Q: The target is a TusA family sulfurtransferase from Haemophilus, with this sequence: MQTYSLDLTGYRCPMPLLIAKQTFINCSKPSQFCLLLNIESYIDIKQLCKNLAIDILDESQNNQQIRMLLKVNR

The starting minibinder is: SSKEERERVLEMFITFSRAVKELRSRRAVRRAKRTAREMKKEVSEDNAEDIEEFLAYLEEEEREVEEEERRNQ

Co-folded model of the target and the binder:
Amino acid sequence: MQTYSLDLTGYRCPMPLLIAKQTFINCSKPSQFCLLLNIESYIDIKQLCKNLAIDILDESQNNQQIRMLLKVNR
Amino acid sequence: SSKEERERVLEMFITFSRAVKELRSRRAVRRAKRTAREMKKEVSEDNAEDIEEFLAYLEEEEREVEEEERRNQ
Repeated sequence: MQTYSLDLTGYRCPMPLLIAKQTFINCSKPSQFCLLLNIESYIDIKQLCKNLAIDILDESQNNQQIRMLLKVNR
Repeated sequence: SSKEERERVLEMFITFSRAVKELRSRRAVRRAKRTAREMKKEVSEDNAEDIEEFLAYLEEEEREVEEEERRNQ
């Protein structure tokens, strides 16, 4: 199973959400993603994970950034 | 197909968001808006809604780039 890194801290809302959404929808096999995002995107990404049934394996905050480890099953 | 369409939409989001961020120019934003408007006409309703959000983002970026250019005069 591949683990990918996706750094979304260079984008302001809603681009982290739009990029993450399209990335996960295009994922054709079980994969893990390590996302790095600004704290203001956290709510959007949490909702996206709920909508797509993505498991959040881990999350941590360092200053104004959040790192999330996600398991995308499709 | 739906997969090819989504890949094109993703490529547009990444490519133009990066270009706008790196170049910080009105020309880059206007080019991104033109491309997004044309693609919106050709895609499914779900993708068209996402492109509409992208256009709103680009309009806000355009205002910020114009303000940056004013400050640098």

A: All structures here, and all verdicts on whether binding rises, falls or holds, are computed rather than measured.

Q: In the first trial, how does mutating binder lysine 40 to leucine fare against the starting design?

A: It is predicted to fare far better, and becomes the reference, the best design so far, on which new trials build. Position 40, in helix 2, has no stable contact with the target as either residue, so contacts don't explain the gain. Leucine may help the binder's own helices pack together.

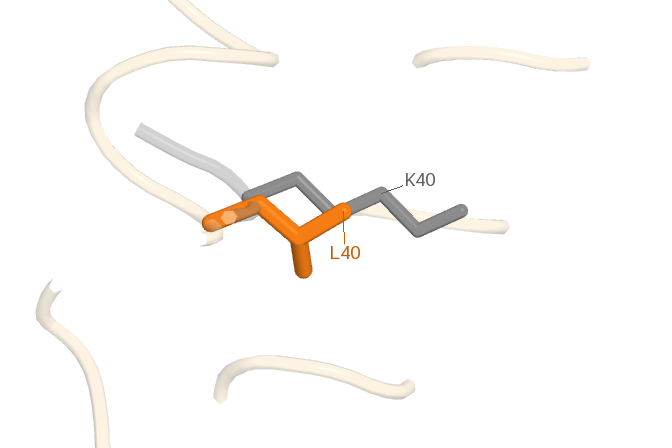
Lysine 40 to leucine, with the old side chain gray and the new one orange; target residues, blue in close-ups, are too distant to appear. Only one of the repeated predictions is pictured each time, with dashes for its possible hydrogen bonds; the text follows the consensus of the predictions, so the two can differ.

Q: Is the binder improved by mutating glutamate 61 to tryptophan?

A: It appears not; predicted binding worsens greatly. Glu61, in helix 3, forms a salt bridge with target Arg12. Tryptophan lies against that arginine but has no charge, which suggests that packing cannot replace the charge pairing.

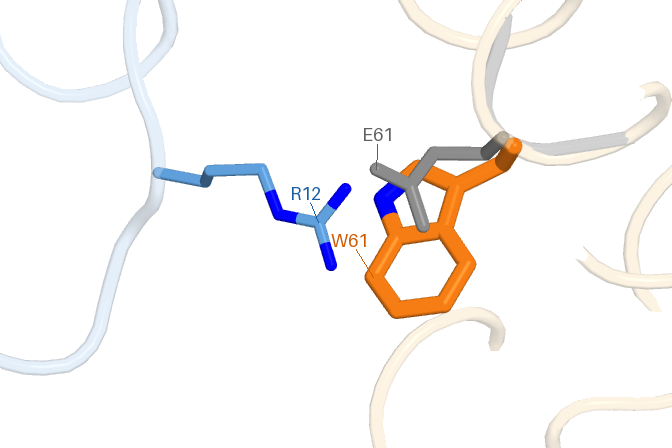
Glutamate 61 to tryptophan, beside target Arg12.

Q: Is leucine 10 to asparagine a gain or a loss for binding?

A: A large predicted loss. Leu10, in helix 1, rests against target Ile19 and Gln22. Asparagine still meets Gln22 and adds a hydrogen bond to target Thr23, but leaves Ile19. The hydrophobic contact seems worth more than the new polar one.

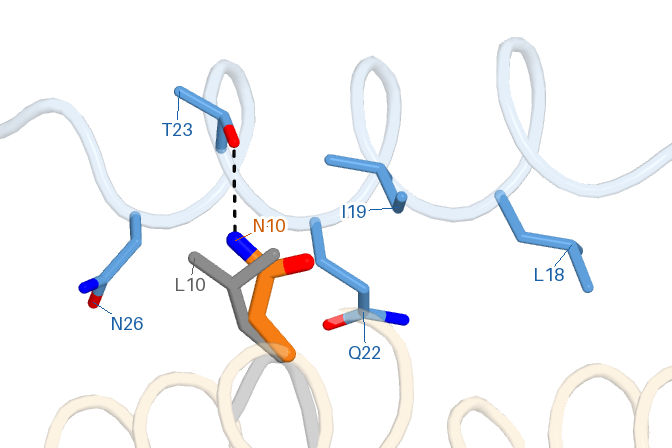
Leucine 10 to asparagine, with target Ile19, Gln22 and Thr23.

Q: How does isoleucine 14 to tyrosine compare with the reference?

A: It fares far worse in the predictions. Ile14, in helix 1, touches target Ile19. Tyrosine keeps that contact and reaches target Tyr11, while binder Ser17 picks up target Met15. The added contacts don't account for the loss; perhaps the large ring and its hydroxyl fit poorly here.

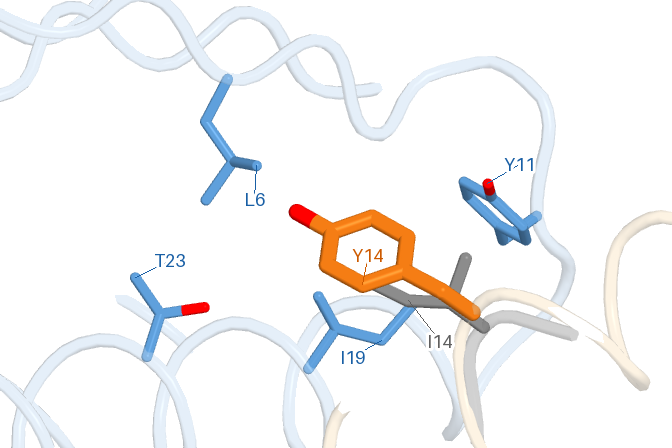
Isoleucine 14 to tyrosine, with target Leu6, Tyr11, Ile19 and Thr23.

Q: Does phenylalanine 13 to arginine improve the binder?

A: It appears not; computed binding falls sharply. Phe13, in helix 1, nestles against Met15, Leu18 and Gln22 on the target's helix. The variant cannot be placed reliably on the target, so its contacts are unknown. A charge is probably unwelcome on this largely hydrophobic patch.

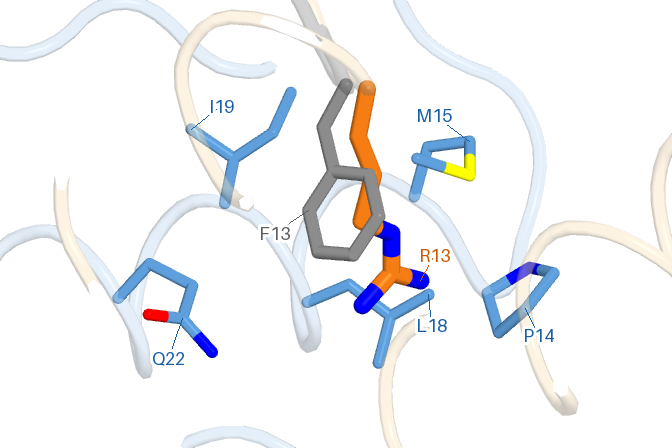
Phenylalanine 13 to arginine, overlaid on the reference pose, with target Met15, Leu18 and Gln22.

Q: Is aspartate 50 to isoleucine a gain or a loss?

A: A large loss, as modelled. Asp50, in helix 3, lies against target Leu18 and Lys21, forms a salt bridge with that lysine and hydrogen-bonds to target Gln22. No trustworthy binding arrangement emerges with isoleucine. Its side chain can make neither polar interaction, which is a likely cause.

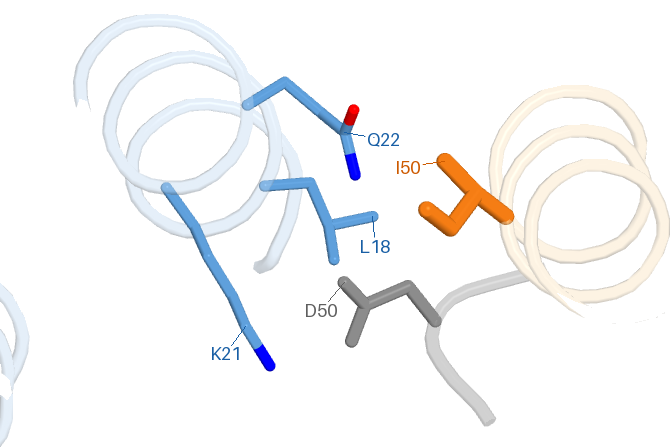
Aspartate 50 to isoleucine, with target Leu18, Lys21 and Gln22.

Q: How does arginine 6 to glutamine fare?

A: About equally in predicted binding, so the reference keeps Arg6. Both side chains lean on target Ile25 from helix 1, suggesting that this contact needs no positive charge.

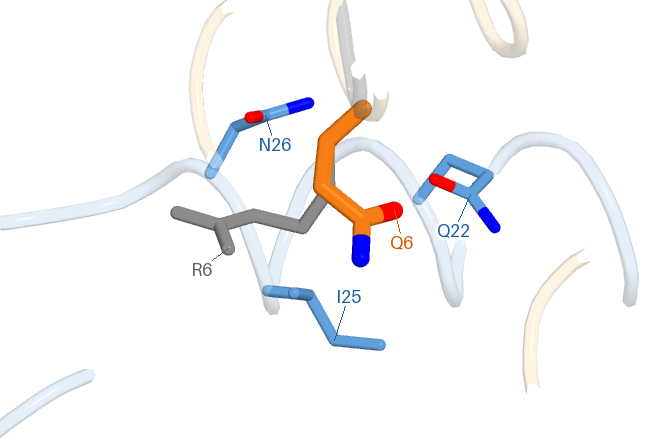
Arginine 6 to glutamine, with target Gln22, Ile25 and Asn26.

Q: Is the binder improved by glutamate 53 to tryptophan?

A: It appears not; predicted binding worsens. Glu53, in helix 3, sits against target Pro14 and Leu18. Tryptophan retains both and adds target Leu17, while binder Asp46 gains a salt bridge to target Lys21. These contacts leave the decline unexplained, though the ring's bulk or the missing negative charge may matter.

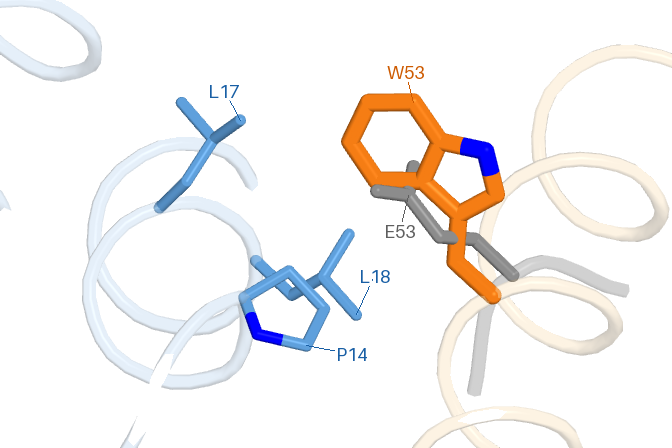
Glutamate 53 to tryptophan, with target Pro14, Leu17 and Leu18.

Q: Does serine 17 to leucine bring a gain or a loss?

A: A predicted loss. Ser17, in helix 1, touches target Tyr11, and leucine extends to target Met15 and Ile19 as well. Elsewhere, binder Glu60 gains a salt bridge to target Arg12. However, binder Lys21 loses its hydrogen bond to the backbone of target Gly10, and binder Glu53 and Tyr57 come away from target Pro14. The larger side chain may shift how the binder sits.

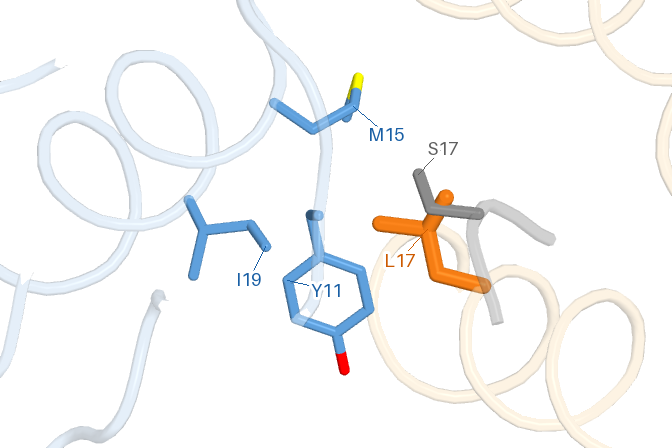
Serine 17 to leucine, with target Tyr11, Met15 and Ile19.

Q: How does asparagine 47 to serine fare against the reference?

A: It is predicted to fare worse. Asn47, in helix 3, hydrogen-bonds to target Gln22, whereas serine makes no lasting contact with the target. Serine is also polar, but is probably too short to span the gap.

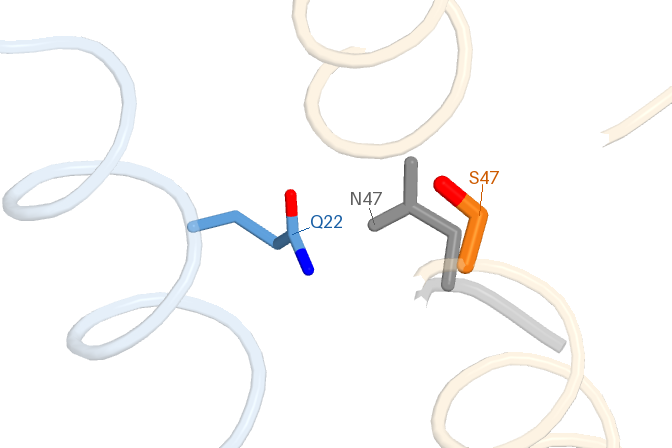
Asparagine 47 to serine, with target Gln22.

Q: Does arginine 6 to leucine improve the binder?

A: It appears not; modelled binding hardly changes, and Arg6 stays. Leucine preserves the contact with target Ile25, and backbone hydrogen bonds appear between binder positions 6 and 7 and target Asn26. They bring no evident benefit at what looks like a tolerant position.

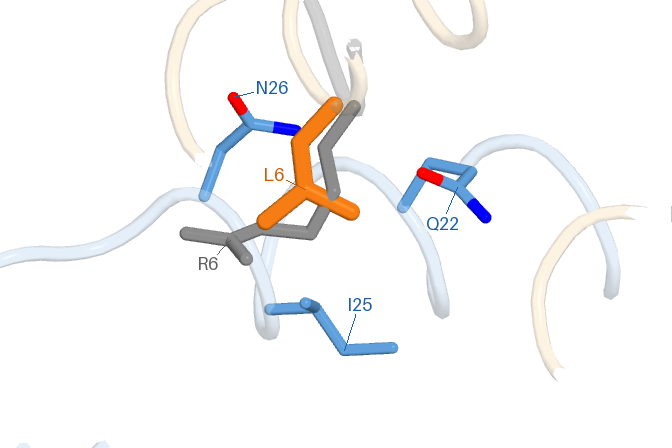
Arginine 6 to leucine, with target Gln22, Ile25 and Asn26.

Q: Is glutamate 60 to arginine a gain or a loss?

A: A predicted gain, so the reference now carries Arg60 along with Leu40. Glu60, in helix 3, only grazes target Arg12, and arginine just brushes target Cys13 and Pro14. Elsewhere, binder Asp46 gains its salt bridge to target Lys21, while binder Arg24 comes near target Arg12, a potentially repulsive pairing. These mixed changes offer no clear explanation for the improvement.

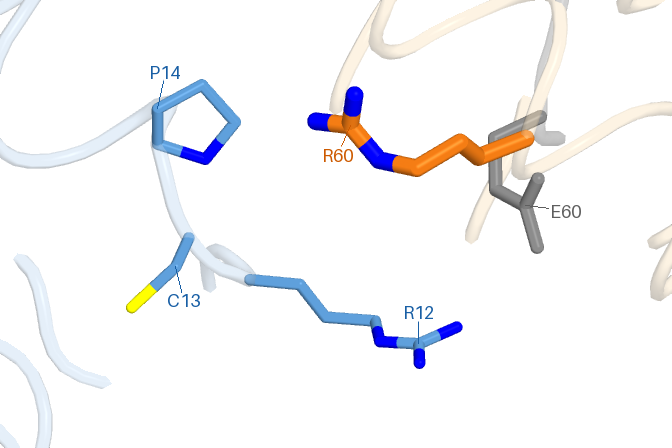
Glutamate 60 to arginine, with target Arg12, Cys13 and Pro14.

Q: How does arginine 6 to serine fare against this reference?

A: About equally by prediction, so it is not kept. Here Arg6 hydrogen-bonds to target Gln22 and rests on target Ile25 and Asn26. Serine gives up the packing but hydrogen-bonds to both Gln22 and Asn26. Binder Asp46 loses its salt bridge, which suggests that this bridge is dispensable.

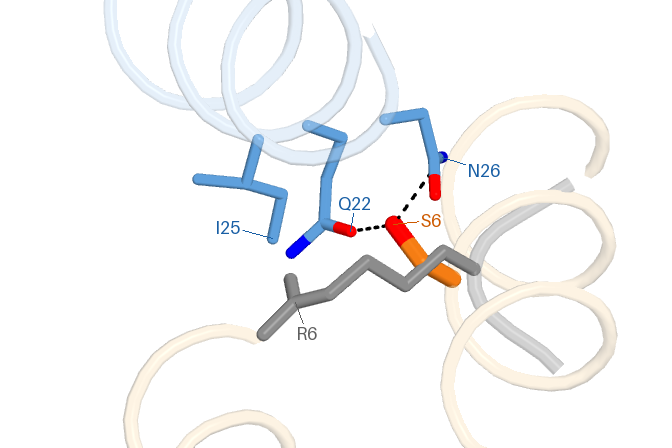
Arginine 6 to serine, with target Gln22, Ile25 and Asn26.

Q: Is the binder improved by serine 17 to alanine?

A: It appears not; computed binding weakens. Both residues touch target Tyr11 and Met15, but binder Arg6 loses its hydrogen bond to target Gln22, and binder Asp46 its bridge to target Lys21. That bridge also vanishes harmlessly in the previous trial, so the cause is uncertain. Since leucine and alanine both do worse, serine's combination of small size and polarity may be what suits this spot.

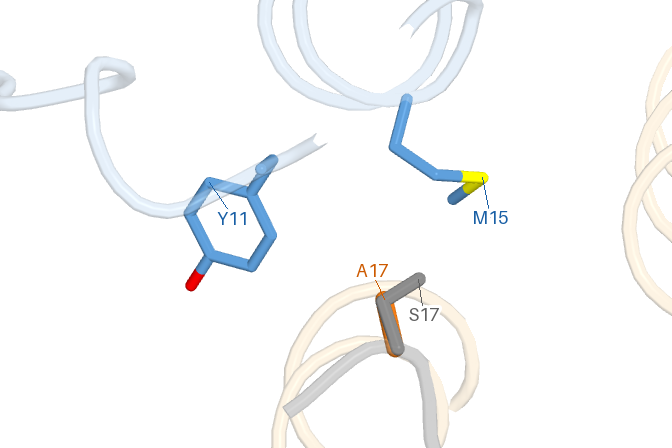
Serine 17 to alanine, with target Tyr11 and Met15.

Q: Is mutating the binder's lysine 21 to arginine a gain or a loss?

A: Seemingly neither; the prediction is a wash, and lysine stays. Both residues hydrogen-bond from helix 1 to the backbone of target Gly10, although packing moves from Gly10 to target Arg12. Either long, positive side chain seems able to supply that bond.

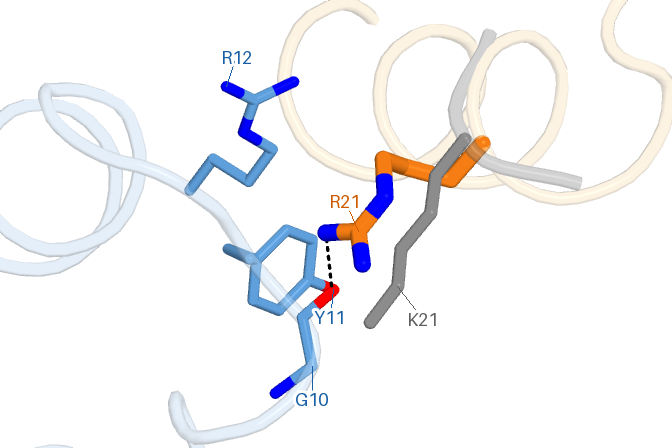
Binder lysine 21 to arginine, with target Gly10, Tyr11 and Arg12.

Q: How does isoleucine 14 to valine fare?

A: It is expected to bind about equally, leaving the reference unchanged. Valine is one carbon smaller but still meets target Ile19. Taken with the tyrosine trial, this points to a preference for a compact, branched hydrophobic side chain.

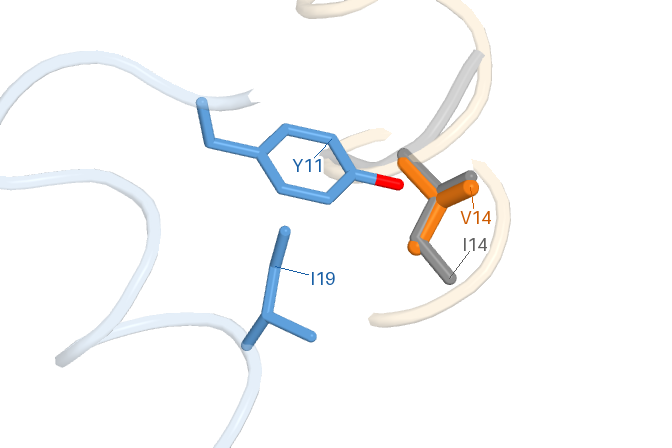
Isoleucine 14 to valine, with target Tyr11 and Ile19.

Q: Which design is best overall?

A: The one combining lysine 40 to leucine with glutamate 60 to arginine. It is predicted to bind far better than the starting design, with a confidently modelled interface. Its sequence is: SSKEERERVLEMFITFSRAVKELRSRRAVRRAKRTAREMLKEVSEDNAEDIEEFLAYLEREEREVEEEERRNQ

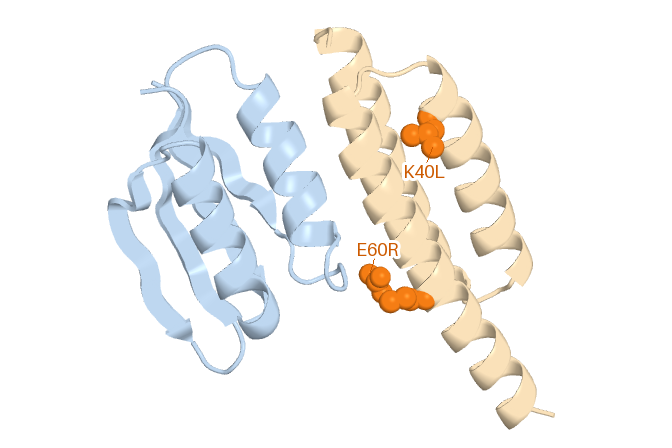
The whole complex, with the target pale blue, the binder pale orange, and the mutated side chains, Leu40 and Arg60, as orange spheres.

Q: What does this target want from a binder?

A: The predictions favor a hydrophobic center, carried by binder helices 1 and 3, against target Met15, Leu18 and Ile19. That means leucine at binder position 10, phenylalanine at 13, and isoleucine or valine at 14. Binder Phe54 and Tyr57 also cover target Met15, though no trial tests them.

Around that center, they favor matched polar partners: binder Asp50 for target Lys21 and Gln22, binder Asn47 for that same glutamine, and binder Glu61 for target Arg12, which also pairs with the untested binder Glu64. Serine is the best residue tried at binder position 17, lysine or arginine serves at 21, and position 6 accepts varied chemistry. They also favor Leu40 and Arg60 in the binder, so positions with little or no target contact deserve attention.

The predictions argue against putting polar or charged residues in the hydrophobic center, removing the acids at binder positions 50 and 61, or shortening the side chain at 47. They also discourage bulky replacements at 14, 17 and 53, where touching more of the target comes with weaker predicted binding.